# Designing a minibinder for a cupin barrel

A tyrosine sits on a β-strand of the target, the Cupin 2 conserved barrel domain protein from Desulfocurvibacter africanus, at a site that mixes nonpolar and charged side chains. A 94-residue minibinder meets this site with its own strands. Every structure and outcome here is computed rather than measured.

Target sequence: MSESQEKASSRPGPSRKIVVLEDSFRVTEMTLPPGGEVRPHRHTWMTDVFYGLAGELLLKVEGQEAFRLACGASAEVRPGLLHGARNVGADEGRFLLVQHGGRYDFVEPSEDMAE

Starting binder: MSISELIKNSKDYQEAKKYIKEAAKSVLPDLSDKEVEELVDNAKVPYFEYTKADGYSLSIALLYFKPQGLYLIVNVFEKDGKVEKIVVTGIRKN

Predicted starting complex, target first:
């Protein structure tokens, strides 16, 4: 039997509602439960634009200070930058994610990636 | 749903429409003012969300103009029933 625990998997993930899905343009409404997380990742070609809708969301982008994605706030993440999001509040977090500029992918870091 | 149906009860509907037209023309500069007016009046709105926080309201809409490959993201910020700020961002699908 195994006693190993994966700390990254202890946080619930997002749920998604597709609004637009086209070759180089995607719009998704994202929901994170309290304590939920969009795990660190990057996109090779797409630019991500985040629009905060509800909850206390923190957006973390490689090489930048954490950004509070409050209702009405927005942020842009260029292709290639590692980023993730976390709901640090007690209520449901929601944001609109607009992705554009290229082909969609989802690239997770290697096992020895730090910060 | 047309843009007018989405924001027709906005306190400053003509102001919002002004910003929307300016953004559309900025992304598609070859359109005449009349063409921009017709395009905006007939925009499809595949997404609209209204949310509130601390006496503050956000309306966010996605406007789509498929033949032109143009998307506009419209944010209308209201406080105490009055429009505080309107931000329109244009994205062109290559």
């Amino acid at each position: 039997m195994s006693e190993s625990q994966e700390k990254a998997s202890s946080r619930p993930g997002p749920s998604r509602k597709i609004v637009v899905l086209e070759d180089s343009f995607r719009v998704t409404e994202m929901t994170l439960p309290p304590g939920g997380e969009v795990r660190p990742h990057r996109h090779t070609w797409m630019t991500d634009v985040f629009y905060g809708l509800a909850g206390e969301l923190l957006l973390k982008v490689e090489g930048q200070e954490a950004f509070r994605l409050a209702c009405g706030a927005s942020a842009e993440v260029r292709p290639g930058l590692l980023h993730g999001a976390r709901n640090v509040g007690a209520d449901e977090g929601r944001f609109l994610l607009v992705q554009h500029g290229g082909r969609y992918d989802f690239v997770e870091p290697s096992e020895d990636m730090a910060e | 749903m047309s843009i007018s149906e989405l924001i027709k009860n906005s306190k400053d509907y003509q102001e919002a429409k002004k910003y929307i037209k300016e953004a559309a023309k900025s992304v598609l500069p070859d359109l005449s003012d009349k063409e921009v007016e017709e395009l905006v009046d007939n925009a499809k709105v595949p997404y609209f969300e209204y949310t509130k926080a601390d006496g503050y309201s956000l309306s966010i809409a996605l406007l789509y103009f498929k033949p032109q490959g143009l998307y506009l993201i419209v944010n209308v910020f209201e406080k105490d029933g009055k429009v505080e700020k309107i931000v329109v961002t244009g994205i062109r699908k290559n």

Each variant is made from the baseline, the best design so far, and compared with it. All mutations are in the binder.

## Variant 1: L62M

Problem: Would L62M be a gain or a loss for predicted binding?

Solution: A large loss. Leu62, on binder strand 2, rests against target Val27. Methionine keeps that contact and reaches target Val20, and other contacts form elsewhere, so the contacts do not explain the drop. The site may prefer leucine's compact, branched shape. The baseline stays.

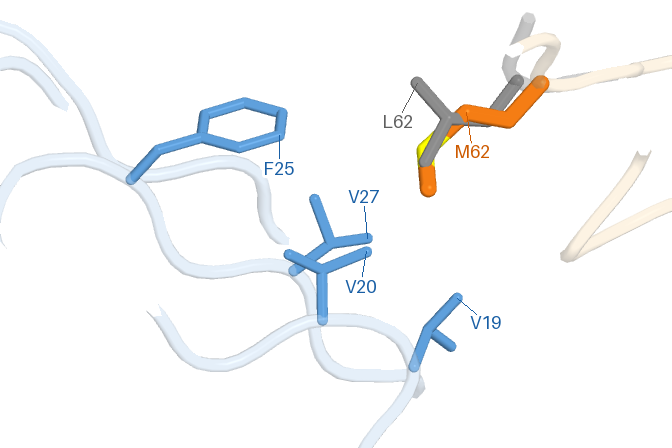
L62M beside target Val19, Val20, Phe25 and Val27, with the old side chain gray, the new one orange and target residues blue. Dashes in these pictures mark polar contacts in a single prediction; the text follows the consensus of the predictions, so the two can differ.

## Variant 2: T89K

Problem: What verdict would you give T89K?

Solution: Favourable; predicted binding goes up. Thr89, on binder strand 4, only grazes target Tyr51. Lysine lies against target Val49 and forms a salt bridge with target Glu76. Its long hydrocarbon stem and positive tip probably suit this pairing of nonpolar and acidic neighbours. T89K joins the baseline.

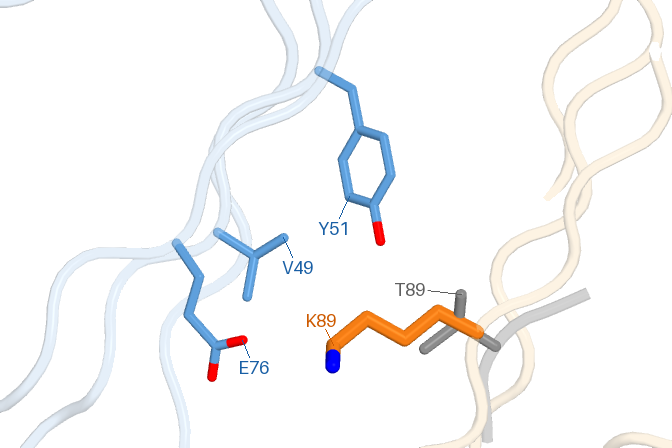
T89K with target Val49, Tyr51 and Glu76.

## Variant 3: F77Y+I91V

Problem: Is F77Y+I91V harmful or helpful to the modelled complex?

Solution: Very harmful. On binder strand 3, Phe77 has no stable contact in this baseline, and tyrosine only brushes target Cys71 and Gly72. On strand 4, Ile91 touches target Phe25 and His100, while the shorter valine keeps only His100. Thinner packing may be responsible, but neither mutation is isolated. Both are dropped.

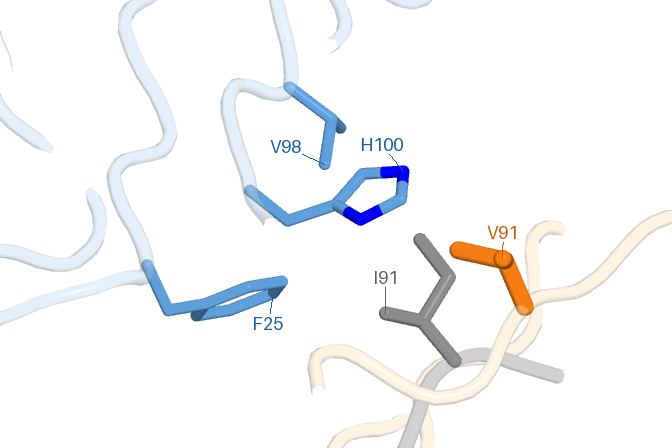
I91V with target Phe25, Val98 and His100.

## Variant 4: Y71F

Problem: Is Y71F a neutral change for predicted binding?

Solution: No, it is detrimental. Tyr71, on binder strand 3, lies against target Phe25 and hydrogen-bonds to target Glu22. Phenylalanine keeps Phe25 and adds target Val20, but lacks the hydroxyl for that bond. The extra packing apparently cannot make up for it, and Tyr71 stays.

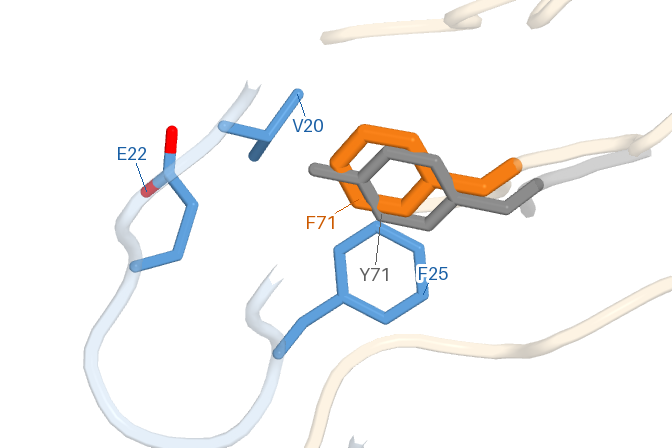
Y71F with target Val20, Glu22 and Phe25.

## Variant 5: Y47M

Problem: Should Y47M be expected to bind worse than the baseline?

Solution: Yes, far worse. Tyr47, on binder strand 1, spans target Val19, Glu29 and Leu96. Methionine makes no lasting contact, and binder Lys89 also loses target Val49. A broad, rigid ring seems to cover this patch in a way a flexible chain cannot. Tyr47 is retained.

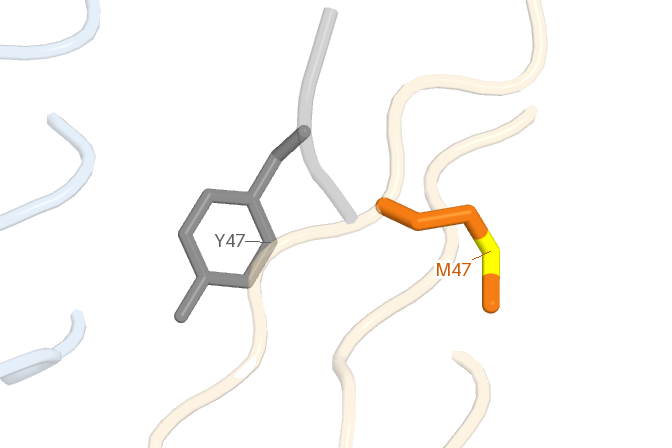
Y47M, with the old binder laid onto the new pose and no target residue near enough to draw.

## Variant 6: P46A+K89Y

Problem: Is the predicted effect of P46A+K89Y on affinity enhancing, neutral or detrimental?

Solution: Detrimental. Binder loop residue Pro46 grazes target Val19 and Val20, and alanine grazes only Val19. Tyr89 keeps target Val49, adds target His100, and hydrogen-bonds to both His100 and target Glu76, but the salt bridge is gone. Losing either the charge or proline's rigidity could outweigh these gains. Neither mutation is kept.

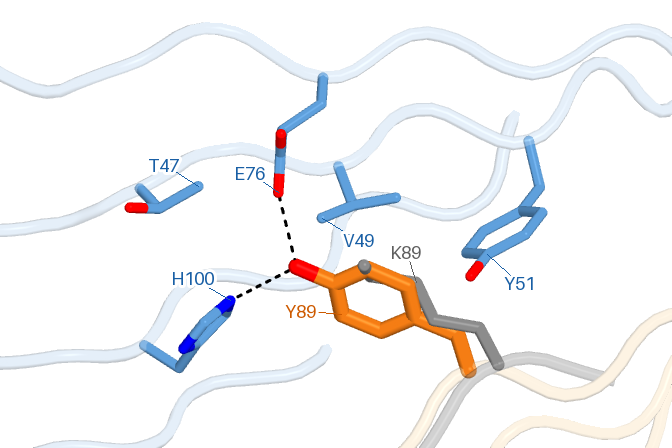
K89Y with target Thr47, Val49, Tyr51, Glu76 and His100.

## Variant 7: E49S+L62F+I91V

Problem: Would E49S+L62F+I91V be a gain or a loss for predicted binding?

Solution: A large loss. On binder strand 1, serine removes the like-charge pairing of Glu49 with target Glu29, but reduces a salt bridge with target Arg94 to a hydrogen bond. Phe62 adds target Phe25 and Leu96 to Val27, while Val91 loses Phe25 and only skims target Tyr51 and His100. Binder Ile60 and Lys89 lose packing too. The blame cannot be divided, and the baseline stands.

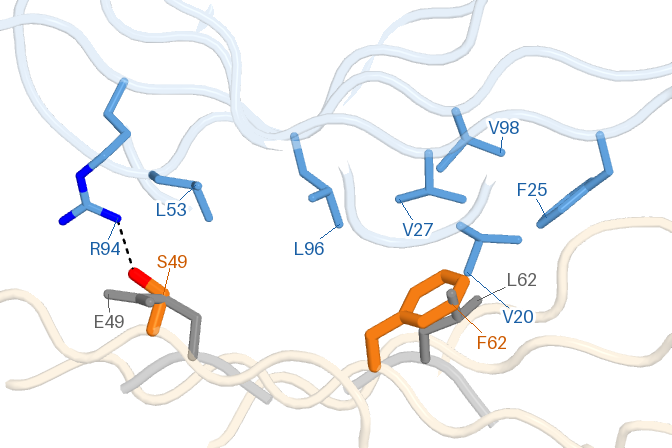
L62F and E49S with target Val20, Phe25, Val27, Leu53, Arg94, Leu96 and Val98.

## Variant 8: L58D+K93L

Problem: What verdict would you give L58D+K93L?

Solution: Unfavourable; predicted binding falls sharply. In the baseline, Leu58 on binder strand 2 covers target Cys71 and Gly72, and loop residue Lys93 forms a salt bridge with target Glu22. The variant cannot be placed reliably, so its contacts are unknown. Putting aspartate's charge against an uncharged patch is one plausible cost. Both mutations are discarded.

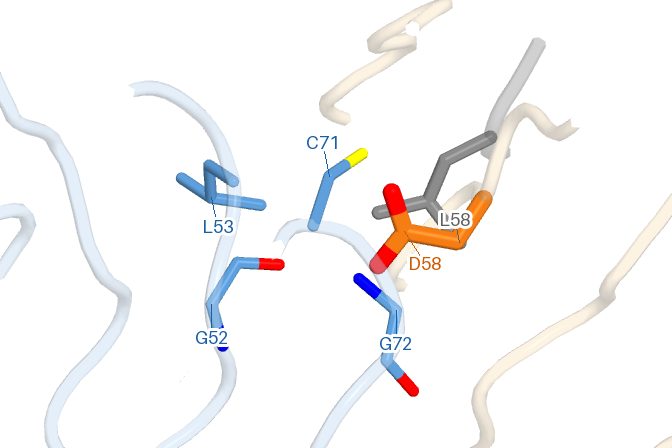
L58D, laid onto the earlier design's pose, with target Gly52, Leu53, Cys71 and Gly72.

## Variant 9: L62Y+K89Y

Problem: Is L62Y+K89Y harmful or helpful to the modelled complex?

Solution: Very harmful, and no dependable binding arrangement emerges. The mutations replace the leucine that meets target Val27 and the lysine that pairs with target Glu76. Added bulk and lost charge may both contribute, though there are no new contacts to check this against. The baseline is unchanged.

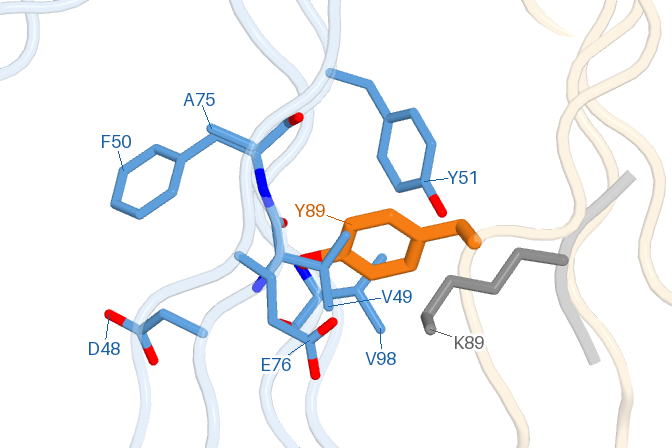
K89Y, laid onto the earlier design's pose, with target Asp48, Val49, Phe50, Tyr51, Ala75, Glu76 and Val98.

## Variant 10: Y71F+I91T

Problem: Is Y71F+I91T a neutral change for predicted binding?

Solution: No, it is strongly detrimental. The binder shifts, and its Phe71 meets target Phe25, Tyr51 and Val98 with no bond to target Glu22, which binder Lys66 now engages. Thr91 gives up Phe25 and makes only glancing contacts. Y71F alone costs less, suggesting that a small polar residue at 91 adds to the damage. Neither is kept.

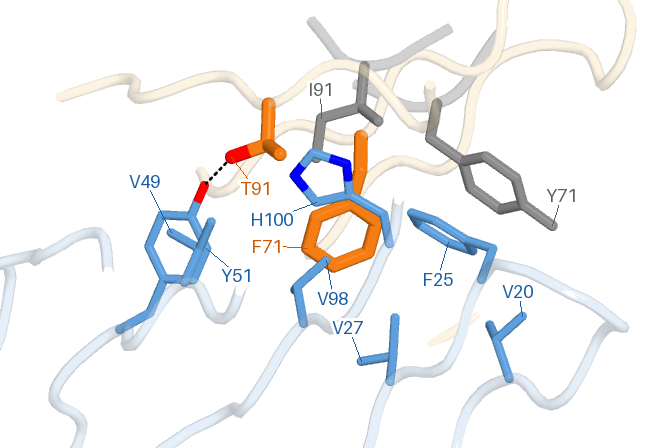
Y71F and I91T with target Val20, Phe25, Val27, Val49, Tyr51, Val98 and His100.

## Variant 11: L62W+Y71H+K85V

Problem: Should L62W+Y71H+K85V be expected to bind worse than the baseline?

Solution: Yes, far worse, and its position on the target is uncertain. Lys85, on binder strand 4, has no regular contact to lose. Tryptophan may crowd the space by target Val27, and histidine may fall short of target Glu22, which Tyr71 reaches. These remain guesses, and all three mutations are dropped.

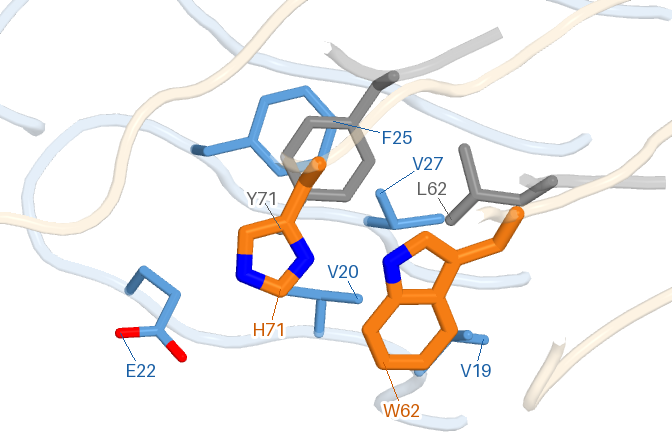
L62W and Y71H with target Val19, Val20, Glu22, Phe25 and Val27.

## Variant 12: A16M+N75Q

Problem: Is the predicted effect of A16M+N75Q on affinity enhancing, neutral or detrimental?

Solution: Enhancing. Position 16, in binder helix 2, makes no stable target contact as either residue. On strand 3, Asn75 hardly reaches target Tyr51, whereas the longer glutamine lies against it and hydrogen-bonds to the backbone of target Gly72. That extra reach is a plausible cause, though an indirect effect of Met16 cannot be excluded. Both enter the baseline.

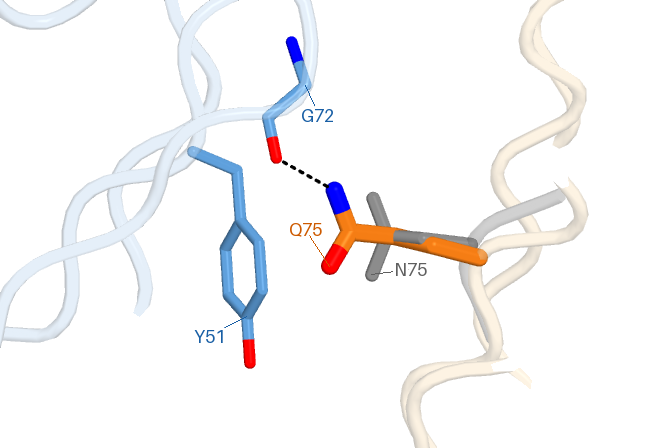
N75Q with target Tyr51 and Gly72.

## Variant 13: V87S

Problem: Would V87S be a gain or a loss for predicted binding?

Solution: A loss. Neither residue at this position on binder strand 4 holds a target contact. Elsewhere, binder Ile60 gains target Leu53, while binder Gln75 loses its bond to the backbone of target Gly72. The effect is presumably indirect, and the baseline stays.

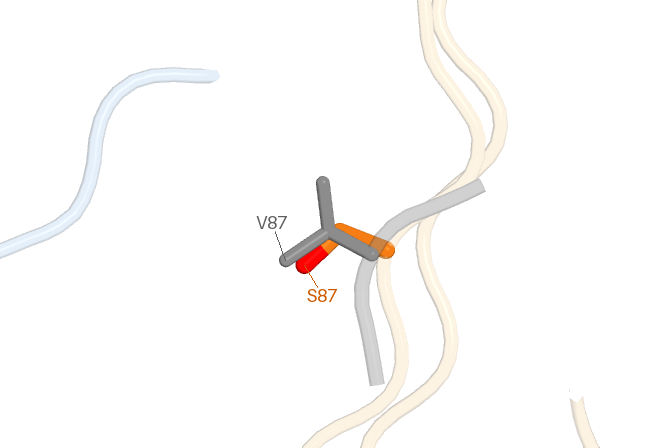
V87S, with no target residue near enough to draw.

## Variant 14: F77Q+K89V

Problem: What verdict would you give F77Q+K89V?

Solution: Unfavourable; predicted binding drops steeply. Binder Phe77 now rests on target Gly72, and glutamine trades that packing for a backbone hydrogen bond. Val89 loses target Val49 and the Glu76 salt bridge, only brushing target Tyr51. This fits a need for length and charge at 89, although F77Q may share the blame. Both are discarded.

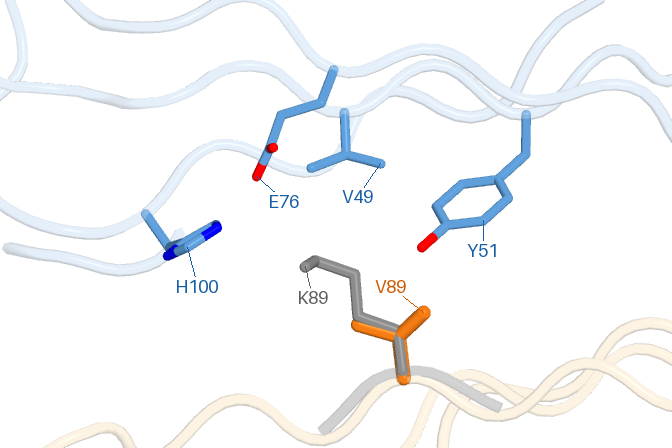
K89V with target Val49, Tyr51, Glu76 and His100.

## Variant 15: L58M+V87S+K93A

Problem: Is L58M+V87S+K93A harmful or helpful to the modelled complex?

Solution: Helpful. Binder Met58 keeps leucine's contact with target Cys71 and extends to target Leu53. Ser87 grazes target Ser74, and Ala93 exchanges the salt bridge to target Glu22 for packing against target Phe25. Binder Gln75 moves its backbone bond from target Gly72 to Gly52.

Broader nonpolar contact may explain the gain, but no single mutation can claim it. V87S is unfavourable alone, so it is either outweighed or behaves differently here. All three join the baseline.

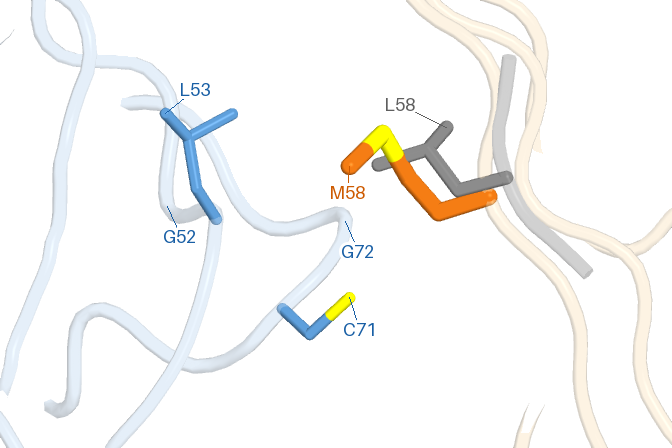
L58M with target Gly52, Leu53, Cys71 and Gly72.

## Variant 16: I60V+Q75Y

Problem: Is I60V+Q75Y a neutral change for predicted binding?

Solution: Yes, roughly neutral. On binder strand 2, Ile60 touches target Tyr51, whereas valine only skims target Leu53 and Leu96. Tyr75 keeps glutamine's contacts and adds packing on target Ala73 and backbone bonds to target Gly72 and Ala73. A loss and a gain may cancel, or both may be minor. The baseline stays.

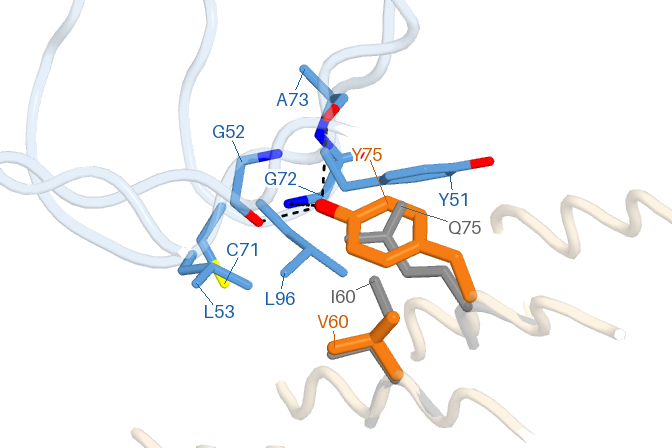
Q75Y and I60V with target Tyr51, Gly52, Leu53, Cys71, Gly72, Ala73 and Leu96.

## Variant 17: Y47N+Y56T+Y71Q

Problem: Should Y47N+Y56T+Y71Q be expected to bind worse than the baseline?

Solution: Yes, far worse, with no trustworthy placement on the target. In the baseline, binder Tyr47 covers target Val19 and Leu96, Tyr56 on strand 2 meets target Cys71, and Tyr71 engages target Val20, Glu22 and Phe25. Three smaller polar side chains probably leave too little packing surface. None is kept.

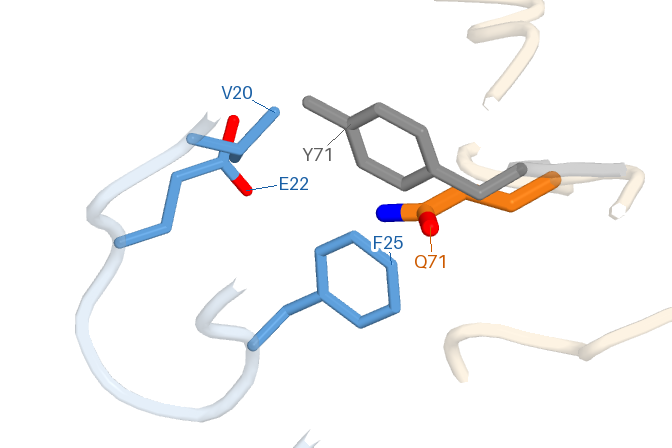
Y71Q, laid onto the earlier design's pose, with target Val20, Glu22 and Phe25.

## What the target wants from a binder

The best design is variant 15, which carries A16M+L58M+N75Q+V87S+T89K+K93A. Its interface is modelled with confidence, and it is predicted to bind far better than the starting binder.

Final binder: MSISELIKNSKDYQEMKKYIKEAAKSVLPDLSDKEVEELVDNAKVPYFEYTKADGYSMSIALLYFKPQGLYLIVQVFEKDGKVEKISVKGIRAN

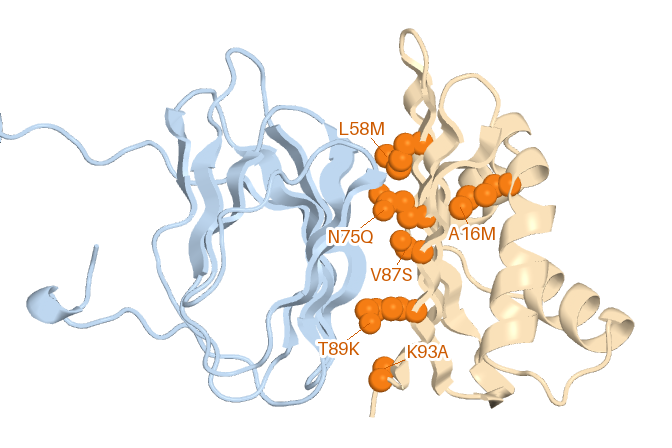
The whole final complex, with the target pale blue, the binder pale orange and side chains that differ from the start as orange spheres.

Single mutations give the clearest guidance. The predictions favour a broad ring at binder position 47, over target Val19 and Leu96, and leucine at 62, against target Val27. They favour tyrosine at 71, with its ring on target Phe25 and its hydroxyl at Glu22, and a long, positive side chain at 89, across target Val49 to Glu76.

Combined mutations give more tentative support to isoleucine at binder position 91, against target Phe25 and His100, and methionine at 58, over target Leu53 and Cys71. Position 75 appears to suit a residue long enough to meet target Tyr51 and hydrogen-bond to the nearby backbone. The salt bridge from binder position 93 seems dispensable.

The predictions argue against losing the tyrosines at 47 and 71, putting methionine or an aromatic at 62, shrinking 91, removing the charge at 89 or adding a negative one at 58. Extra contacts alone do not ensure better predicted binding.